Designing a minibinder against an actinomycete minor tail protein

The target is a minor tail protein from Actinomycetes, and the sequence used here may represent just one of its domains.

Target sequence: MTLDHGHAGGALAAGAGIPLPGDGRATTLWRVERWGADATRWATLRLDRAPTDRDFARLRVAPYAVTEHLGNVLCTAGWTRLLNLAGGLGGQAYDNTHTRIGVGNGTVTAGGGSVPAVAADTDLAAASGAANRWFQLVTASTGGPTVGGTVPKTLTYVAVFGGSDGNFAWNEMGLDAGTASGATVTAPLLNHATSIAQGTKAAGQTWTATATLSFT

The binder is a minibinder of 72 residues, with this starting sequence: MDIFARFAAGDDPDAFLLPPGFTEDDIRRLLADPAFSSSDFAAIRADLREVLETGDIESLRERYRRDDDDDD

Folding the sequences together gives this model.
Amino acid sequence: MTLDHGHAGGALAAGAGIPLPGDGRATTLWRVERWGADATRWATLRLDRAPTDRDFARLRVAPYAVTEHLGNVLCTAGWTRLLNLAGGLGGQAYDNTHTRIGVGNGTVTAGGGSVPAVAADTDLAAASGAANRWFQLVTASTGGPTVGGTVPKTLTYVAVFGGSDGNFAWNEMGLDAGTASGATVTAPLLNHATSIAQGTKAAGQTWTATATLSFT
Amino acid sequence: MDIFARFAAGDDPDAFLLPPGFTEDDIRRLLADPAFSSSDFAAIRADLREVLETGDIESLRERYRRDDDDDD
Repeated sequence: MTLDHGHAGGALAAGAGIPLPGDGRATTLWRVERWGADATRWATLRLDRAPTDRDFARLRVAPYAVTEHLGNVLCTAGWTRLLNLAGGLGGQAYDNTHTRIGVGNGTVTAGGGSVPAVAADTDLAAASGAANRWFQLVTASTGGPTVGGTVPKTLTYVAVFGGSDGNFAWNEMGLDAGTASGATVTAPLLNHATSIAQGTKAAGQTWTATATLSFT
Repeated sequence: MDIFARFAAGDDPDAFLLPPGFTEDDIRRLLADPAFSSSDFAAIRADLREVLETGDIESLRERYRRDDDDDD
């Protein structure tokens, strides 16, 4: 791979070093799909339960809008957790019953100042409480979180934000580990994306967030 | 009960998209209902307009057949 370069000393190997945390070696594609309140109400009544993105697809109900944002900062605490898991040193795995996608309305401050997200982040910037932030358990399915791709390999999570959750501006996103949906972070963020301005979710709507992590 | 709510009613496995007794006049009322006007429903509206043009409600049944495999 990178060692096919001939080297004659000097600066030939410049830039071959290991990238530092927070540079973009791991990145995330965030996709938000949105269904209106009338579509959500109809599907809820028909299914006698809250609809998922798969339910809408089966019913031939299309999202009224889809947006994507590419990019993140991989948080230092997230790296520590990944290494601990890989090394068998403990910690909750990011499986499909313990991974959450968090969204918040915060204006992110870097190092106590301003955007963008930084590697030291451990939480969303949004103020506490469900009016400003929400972490939603990812959809548990037969496939679990999906490992895909060939090069790069990818890991994909989907979370469904129902009519009462996430009803604020979606300005930031991140993954954490936890056992239940809620407004409070329950493990330091794995990654953090800020200044993403996905729009404002209104009560009664269904929005889904899909996080696809790529490791290059 | 308004027409949109009637359209939402029923999770009977044999009642594909339209509830029992839903007539062509009910379809016309539904297509005129503001709650059904959003872009989320565009494919369903097109299918219902096709039924009004052809009278072939049976082709609609297959498109909205309940799927036993929720993993798709």

The site on the target includes a helical stretch bearing Asp38, Ala39, Arg41, Trp42, Leu45 and Arg46. Alongside it lie Gly36 and a run of residues from Leu59 to Tyr64, most of them in a loop. All structures and outcomes here come from computational prediction, not measurement, and real binding may differ.

At the start, the binder's first helix brings Phe4, Phe7 and Ala8 against target Trp42, which is also met by binder Leu17, Phe41 and Ile44. Binder Asp40 hydrogen-bonds to the target backbone, while binder Asp47 and Tyr64 engage target Arg60. Each candidate is built from and compared with the baseline, meaning the best design so far.

What does Asp40Tyr/Ala43Asp do to the starting design? Predicted affinity decreases sharply, and the baseline stays. Binder Asp40, in a loop, hydrogen-bonds to the backbone of target Gly36, rests on Ala39 and pairs backbone to backbone with Ala62. Ala43, in the binder's third helix, only grazes target Arg60. The candidate has no reliable placement on the target, so its new contacts are unknown. A bulky tyrosine may be unable to reproduce the aspartate's bond to Gly36, but either substitution could be responsible.

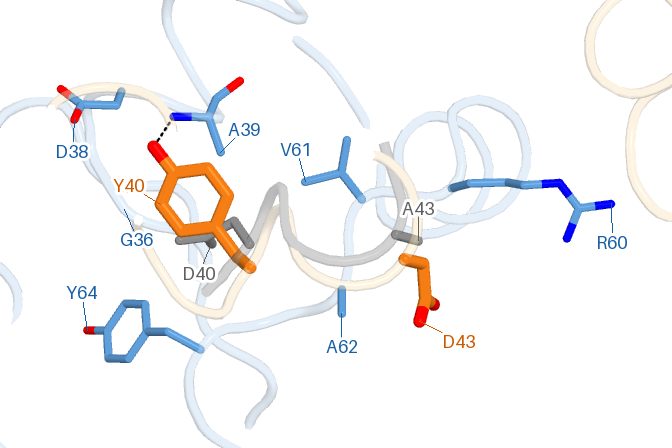
Asp40Tyr/Ala43Asp is shown near target Gly36, Ala39, Arg60 and Ala62, with old side chains in gray, new ones in orange and target residues in blue. These views use one predicted model apiece and draw its polar contacts as dashes; the discussion ignores those that don't recur across predictions.

How does Ala35Asp fare? The calculation strongly disfavors it, and it is set aside. Binder Ala35 sits in a loop and just brushes target Asp38, and with aspartate there the complex is no longer predicted with confidence. A likely reason is repulsion between two neighboring negative charges. Even a residue with very little contact can be restricted by what it faces.

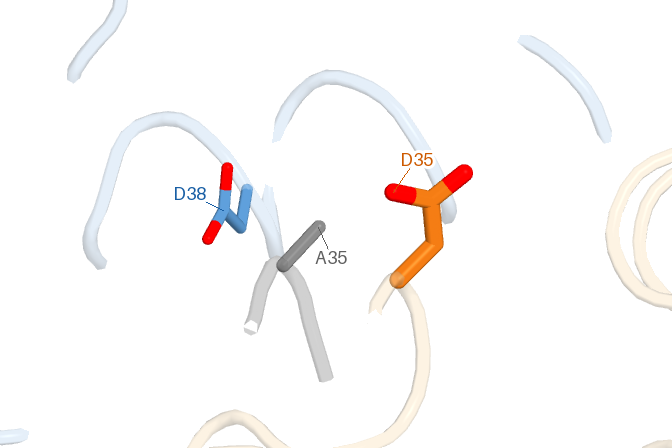
Ala35Asp on the binder is shown beside target Asp38.

What happens with Asp40Glu/Tyr64Met? Predicted affinity increases, and this candidate becomes the baseline. Glu40 keeps the hydrogen bonds to target Gly36 and Ala62 and the contact with Ala39, and it now also packs against target Ala62 and Tyr64. Its extra methylene plausibly covers more surface while preserving the acidic tip. In the binder's fourth helix, Tyr64 had lain against target Arg60 and hydrogen-bonded to it, whereas Met64 makes no lasting contact. That tyrosine is evidently dispensable here, though the gain cannot be assigned to either substitution alone.

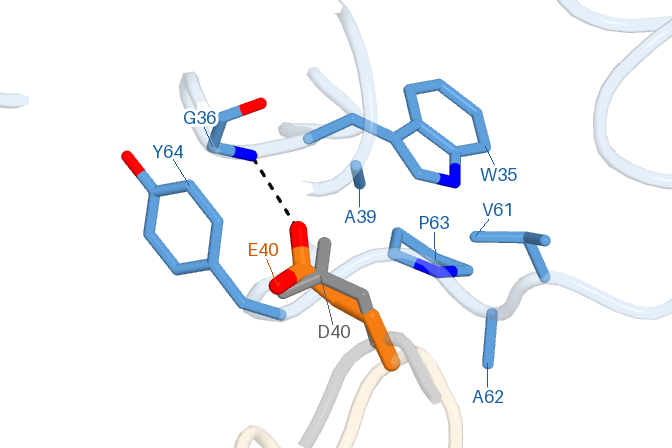
Asp40Glu is shown among target Gly36, Ala39, Ala62 and Tyr64.

Where does Phe7Asn/Glu40Gln lead? It brings a large decrease in predicted affinity and is not kept. Binder Phe7 packs against target Trp42, but the polar Asn7 instead hydrogen-bonds to target Asp48. Gln40 retains the bonds to Gly36 and Ala62, though it loses contact with Ala39. The binder shifts position: its Ala8 leaves target Trp42 and Leu45, its Ile3 backbone bonds to Arg46, and its Phe16 settles against Arg46 and Leu47. The new contacts apparently fail to make up for the lost hydrophobic packing, although removing the charge at position 40 may also matter.

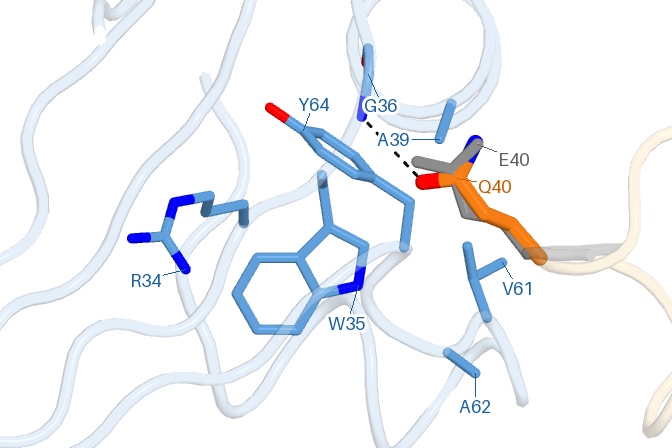
Glu40Gln is shown with target Gly36, Ala39, Ala62 and Tyr64.

What is the effect of Ser39Trp/Phe41Val? The pair is heavily disfavored by the calculation, leaving the baseline in place. Binder Ser39 makes only glancing contact with target Tyr64, while Phe41, in the same loop, nestles among target Ala39, Trp42 and Val61. No dependable arrangement emerges for the candidate. Valine may leave that hydrophobic patch underfilled, or tryptophan may crowd the loop, and this result cannot separate the two.

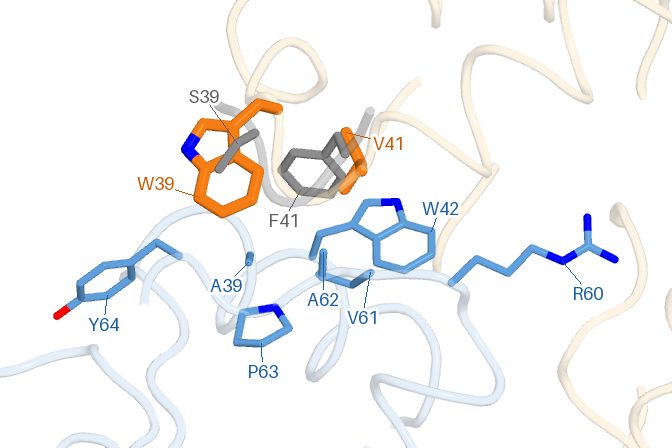
Ser39Trp/Phe41Val is shown against target Ala39, Trp42, Val61 and Tyr64.

How does Phe7Ile/Asp47Pro compare? Predicted affinity decreases, so neither substitution is carried forward. Binder Ile7 still packs against target Trp42, and binder Phe36 gains a contact with the same ring. Pro47, however, has no stable target contact, whereas Asp47 forms a salt bridge with target Arg60. Proline also lacks the backbone hydrogen used in helical bonding and could disturb the third helix. These are plausible costs, but the smaller side chain at position 7 may share the blame.

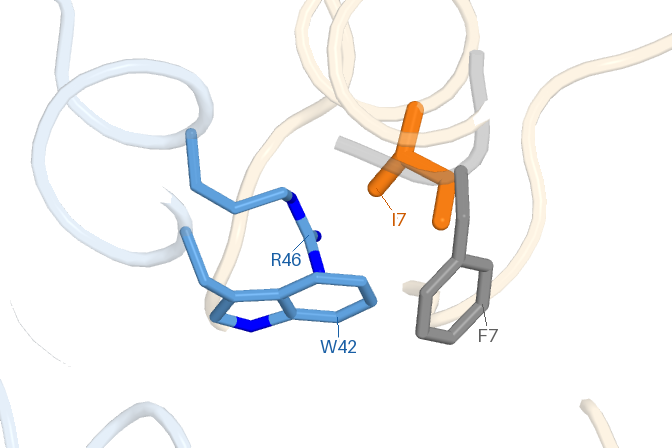
Phe7Ile is shown next to target Trp42 and Arg46.

What about Phe16Leu? Predicted affinity is essentially unchanged, and the baseline keeps Phe16. This binder loop residue only skims target Arg46, whether it is phenylalanine or leucine. With so little contact, the aromatic ring seems to offer no advantage over another hydrophobic side chain.

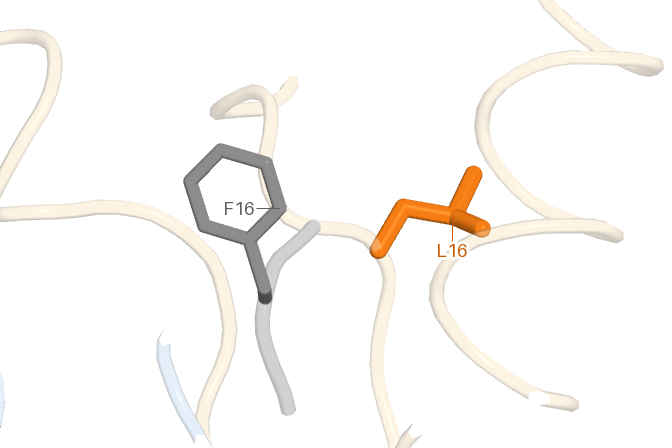
Phe16Leu is shown with the old binder laid onto the new pose and no target residue near enough to draw.

What comes of Asp2Glu/Phe41Gly? Predicted affinity decreases steeply, and the candidate is dropped. In the baseline, Asp2 near the binder's N-terminus forms a salt bridge with target Arg41, and binder Phe41 covers target Ala39, Trp42 and Val61. The candidate's position on the target is uncertain. Glutamate preserves the charge, while glycine removes an entire side chain and makes the loop more flexible, so Phe41Gly is the likelier cause, though it is not tested alone.

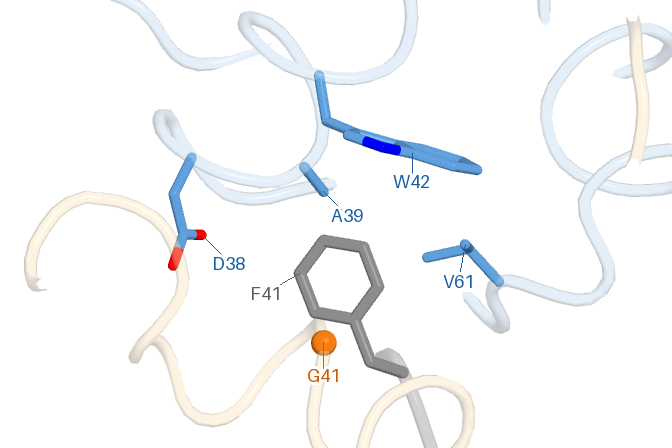
Phe41Gly is shown facing target Asp38, Ala39, Trp42 and Val61.

What does Phe41Leu do on its own? The calculation disfavors it by a wide margin, and Phe41 stays. With leucine replacing the ring that meets target Ala39, Trp42 and Val61, the binder finds no convincing placement. This single substitution shows that the prediction is sensitive to position 41 itself. Hydrophobic character alone appears insufficient, perhaps because a branched side chain cannot match the broad, flat face of phenylalanine.

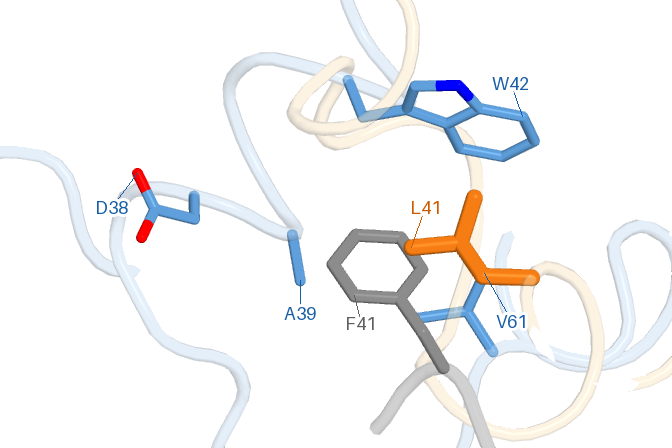
Phe41Leu is shown near target Ala39, Trp42 and Val61, with the variant laid onto the baseline's pose.

And how does Phe41His perform? Here too the decrease in predicted affinity is large, and the baseline holds. Binder His41 still packs against target Ala39 and Val61, but the contact with Trp42 is gone. Histidine is flat and aromatic, yet smaller and more polar than phenylalanine. Taken with the leucine result, this suggests that the position needs size, flatness and nonpolar character together.

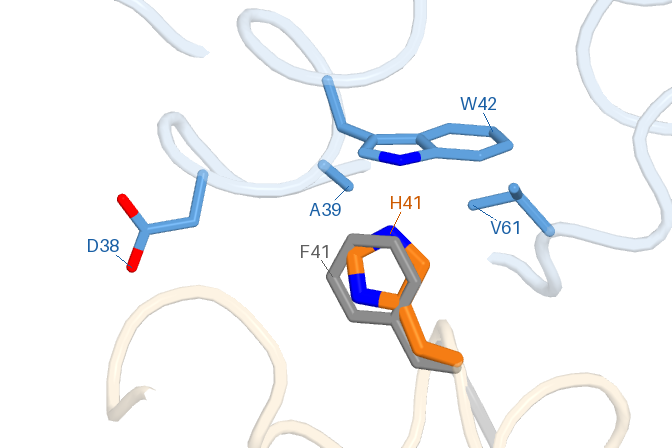
Phe41His is shown among target Asp38, Ala39, Trp42 and Val61.

What follows from Asp14Gly? The calculation is about neutral toward it, and it is not adopted. Binder Asp14 lies in a loop with no persistent target contact, and Gly14 comes only lightly against target Arg58 and Leu59. The aspartate seems to contribute little to the interface, and removing it creates no substantial new interaction.

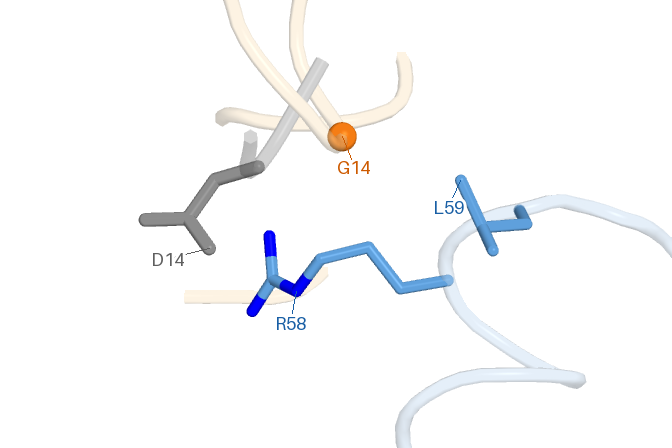
Asp14Gly is shown near target Arg58 and Leu59, with the old binder laid onto the new pose.

How is Leu17Met/Phe41Glu received? It is strongly disfavored by the calculation and goes no further. Binder Leu17, in a loop, has just a faint contact with target Arg46 in the baseline, while Phe41 is packed against Ala39, Trp42 and Val61. The candidate yields no trustworthy complex. Glutamate would put a charge on a nonpolar patch close to target Asp38, which fits the other losses at position 41, but the methionine's share is unknown.

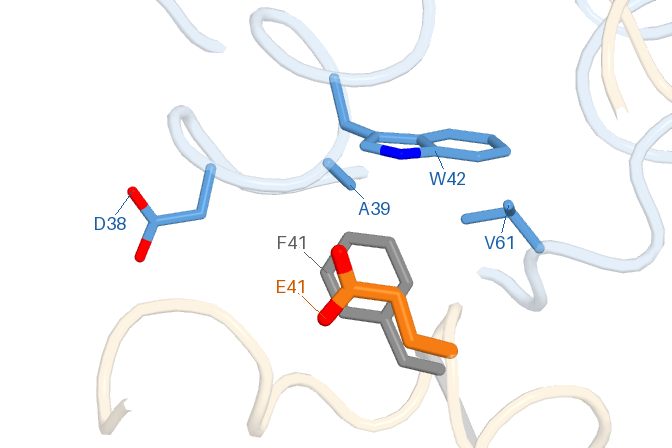
Phe41Glu is shown by target Asp38, Ala39, Trp42 and Val61, with the variant laid onto the baseline's pose.

What results from Glu40Asp/Phe41Tyr? Predicted affinity decreases greatly, so the baseline retains Glu40 and Phe41. The candidate cannot be placed with confidence, leaving no evidence that Glu40's bonds to target Gly36 and Ala62, or Phe41's packing, are reproduced. Aspartate at position 40 is compatible with the starting interface, which casts suspicion on tyrosine, whose hydroxyl may crowd the patch or lack a partner. Because both residues change at once, that remains an inference.

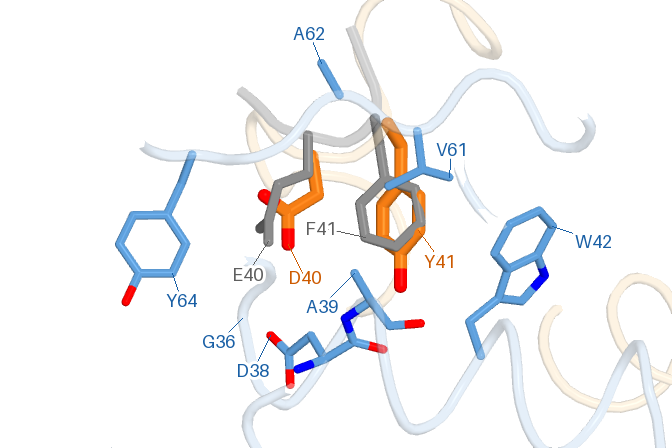
Glu40Asp/Phe41Tyr is shown with target Gly36, Ala39, Trp42, Val61 and Ala62.

What does Phe4Leu bring? The calculation favors it, and it joins Asp40Glu/Tyr64Met in a new baseline. In the binder's first helix, Phe4 packs against target Arg41 and Trp42, whereas Leu4 packs against Trp42 alone. Binder Ala8 trades its contact with Trp42 for one with Arg46, and binder Ala15 loses a backbone hydrogen bond to Arg46. The smaller side chain may let the helix seat more comfortably, but the contacts do not clearly explain the gain.

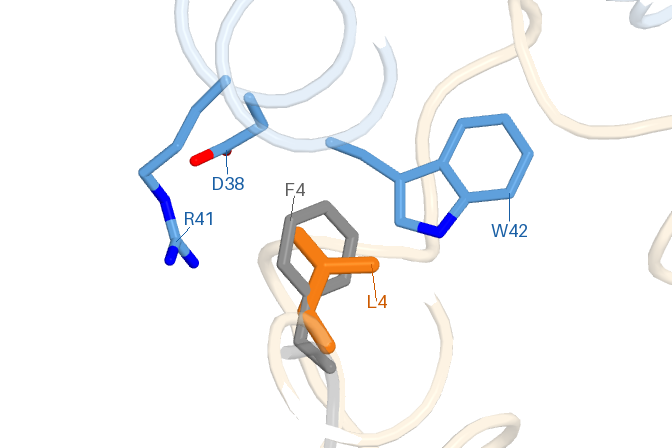
Phe4Leu is shown beside target Asp38, Arg41 and Trp42.

How does Asp67Arg turn out? Predicted affinity stays about level, and the baseline keeps Asp67. That residue, in the binder's fourth helix, has no consistent target contact, while Arg67 brings a positive charge close to target Arg60. Meanwhile, binder Ala15 regains its backbone hydrogen bond to target Arg46. These effects may offset each other, or both may simply be minor.

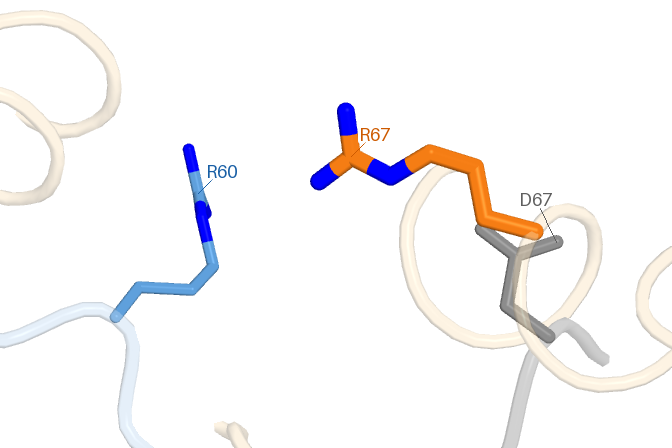
Asp67Arg on the binder is shown near target Arg60.

The best design overall carries Phe4Leu/Asp40Glu/Tyr64Met. Its predicted affinity is far higher than that of the starting design, and its interface is modelled with confidence.

Final sequence: MDILARFAAGDDPDAFLLPPGFTEDDIRRLLADPAFSSSEFAAIRADLREVLETGDIESLRERMRRDDDDDD

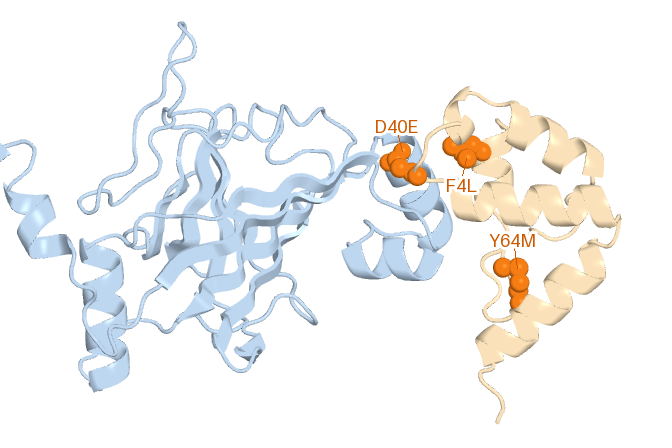
The whole final complex is shown with the target in pale blue, the binder in pale orange and the side chains that differ from the start as orange spheres.

For this target, the predictions favor a hydrophobic cluster around Trp42, supplied by binder Leu4, Phe7, Phe41 and Ile44, with binder Ala8 against target Leu45 and Arg46. Position 41 looks the most demanding: phenylalanine spans target Asp38, Ala39, Trp42 and Val61, and every candidate that replaces it is strongly disfavored. Position 4 does better with leucine than with phenylalanine, and position 7 is probably best kept large and nonpolar.

Around that cluster, the favored design has glutamate at binder position 40, bonded to the target backbone at Gly36 and Ala62. Aspartates at binder positions 2 and 47 pair with target Arg41 and Arg60, and the binder backbone at Ala9 and Phe16 bonds to target Arg46. The predictions argue against aspartate at binder position 35, opposite target Asp38, and, less certainly, against bulky aromatics at 39 or 40 and proline at 47. The substitutions tried at binder positions 14, 16 and 67 make little computed difference.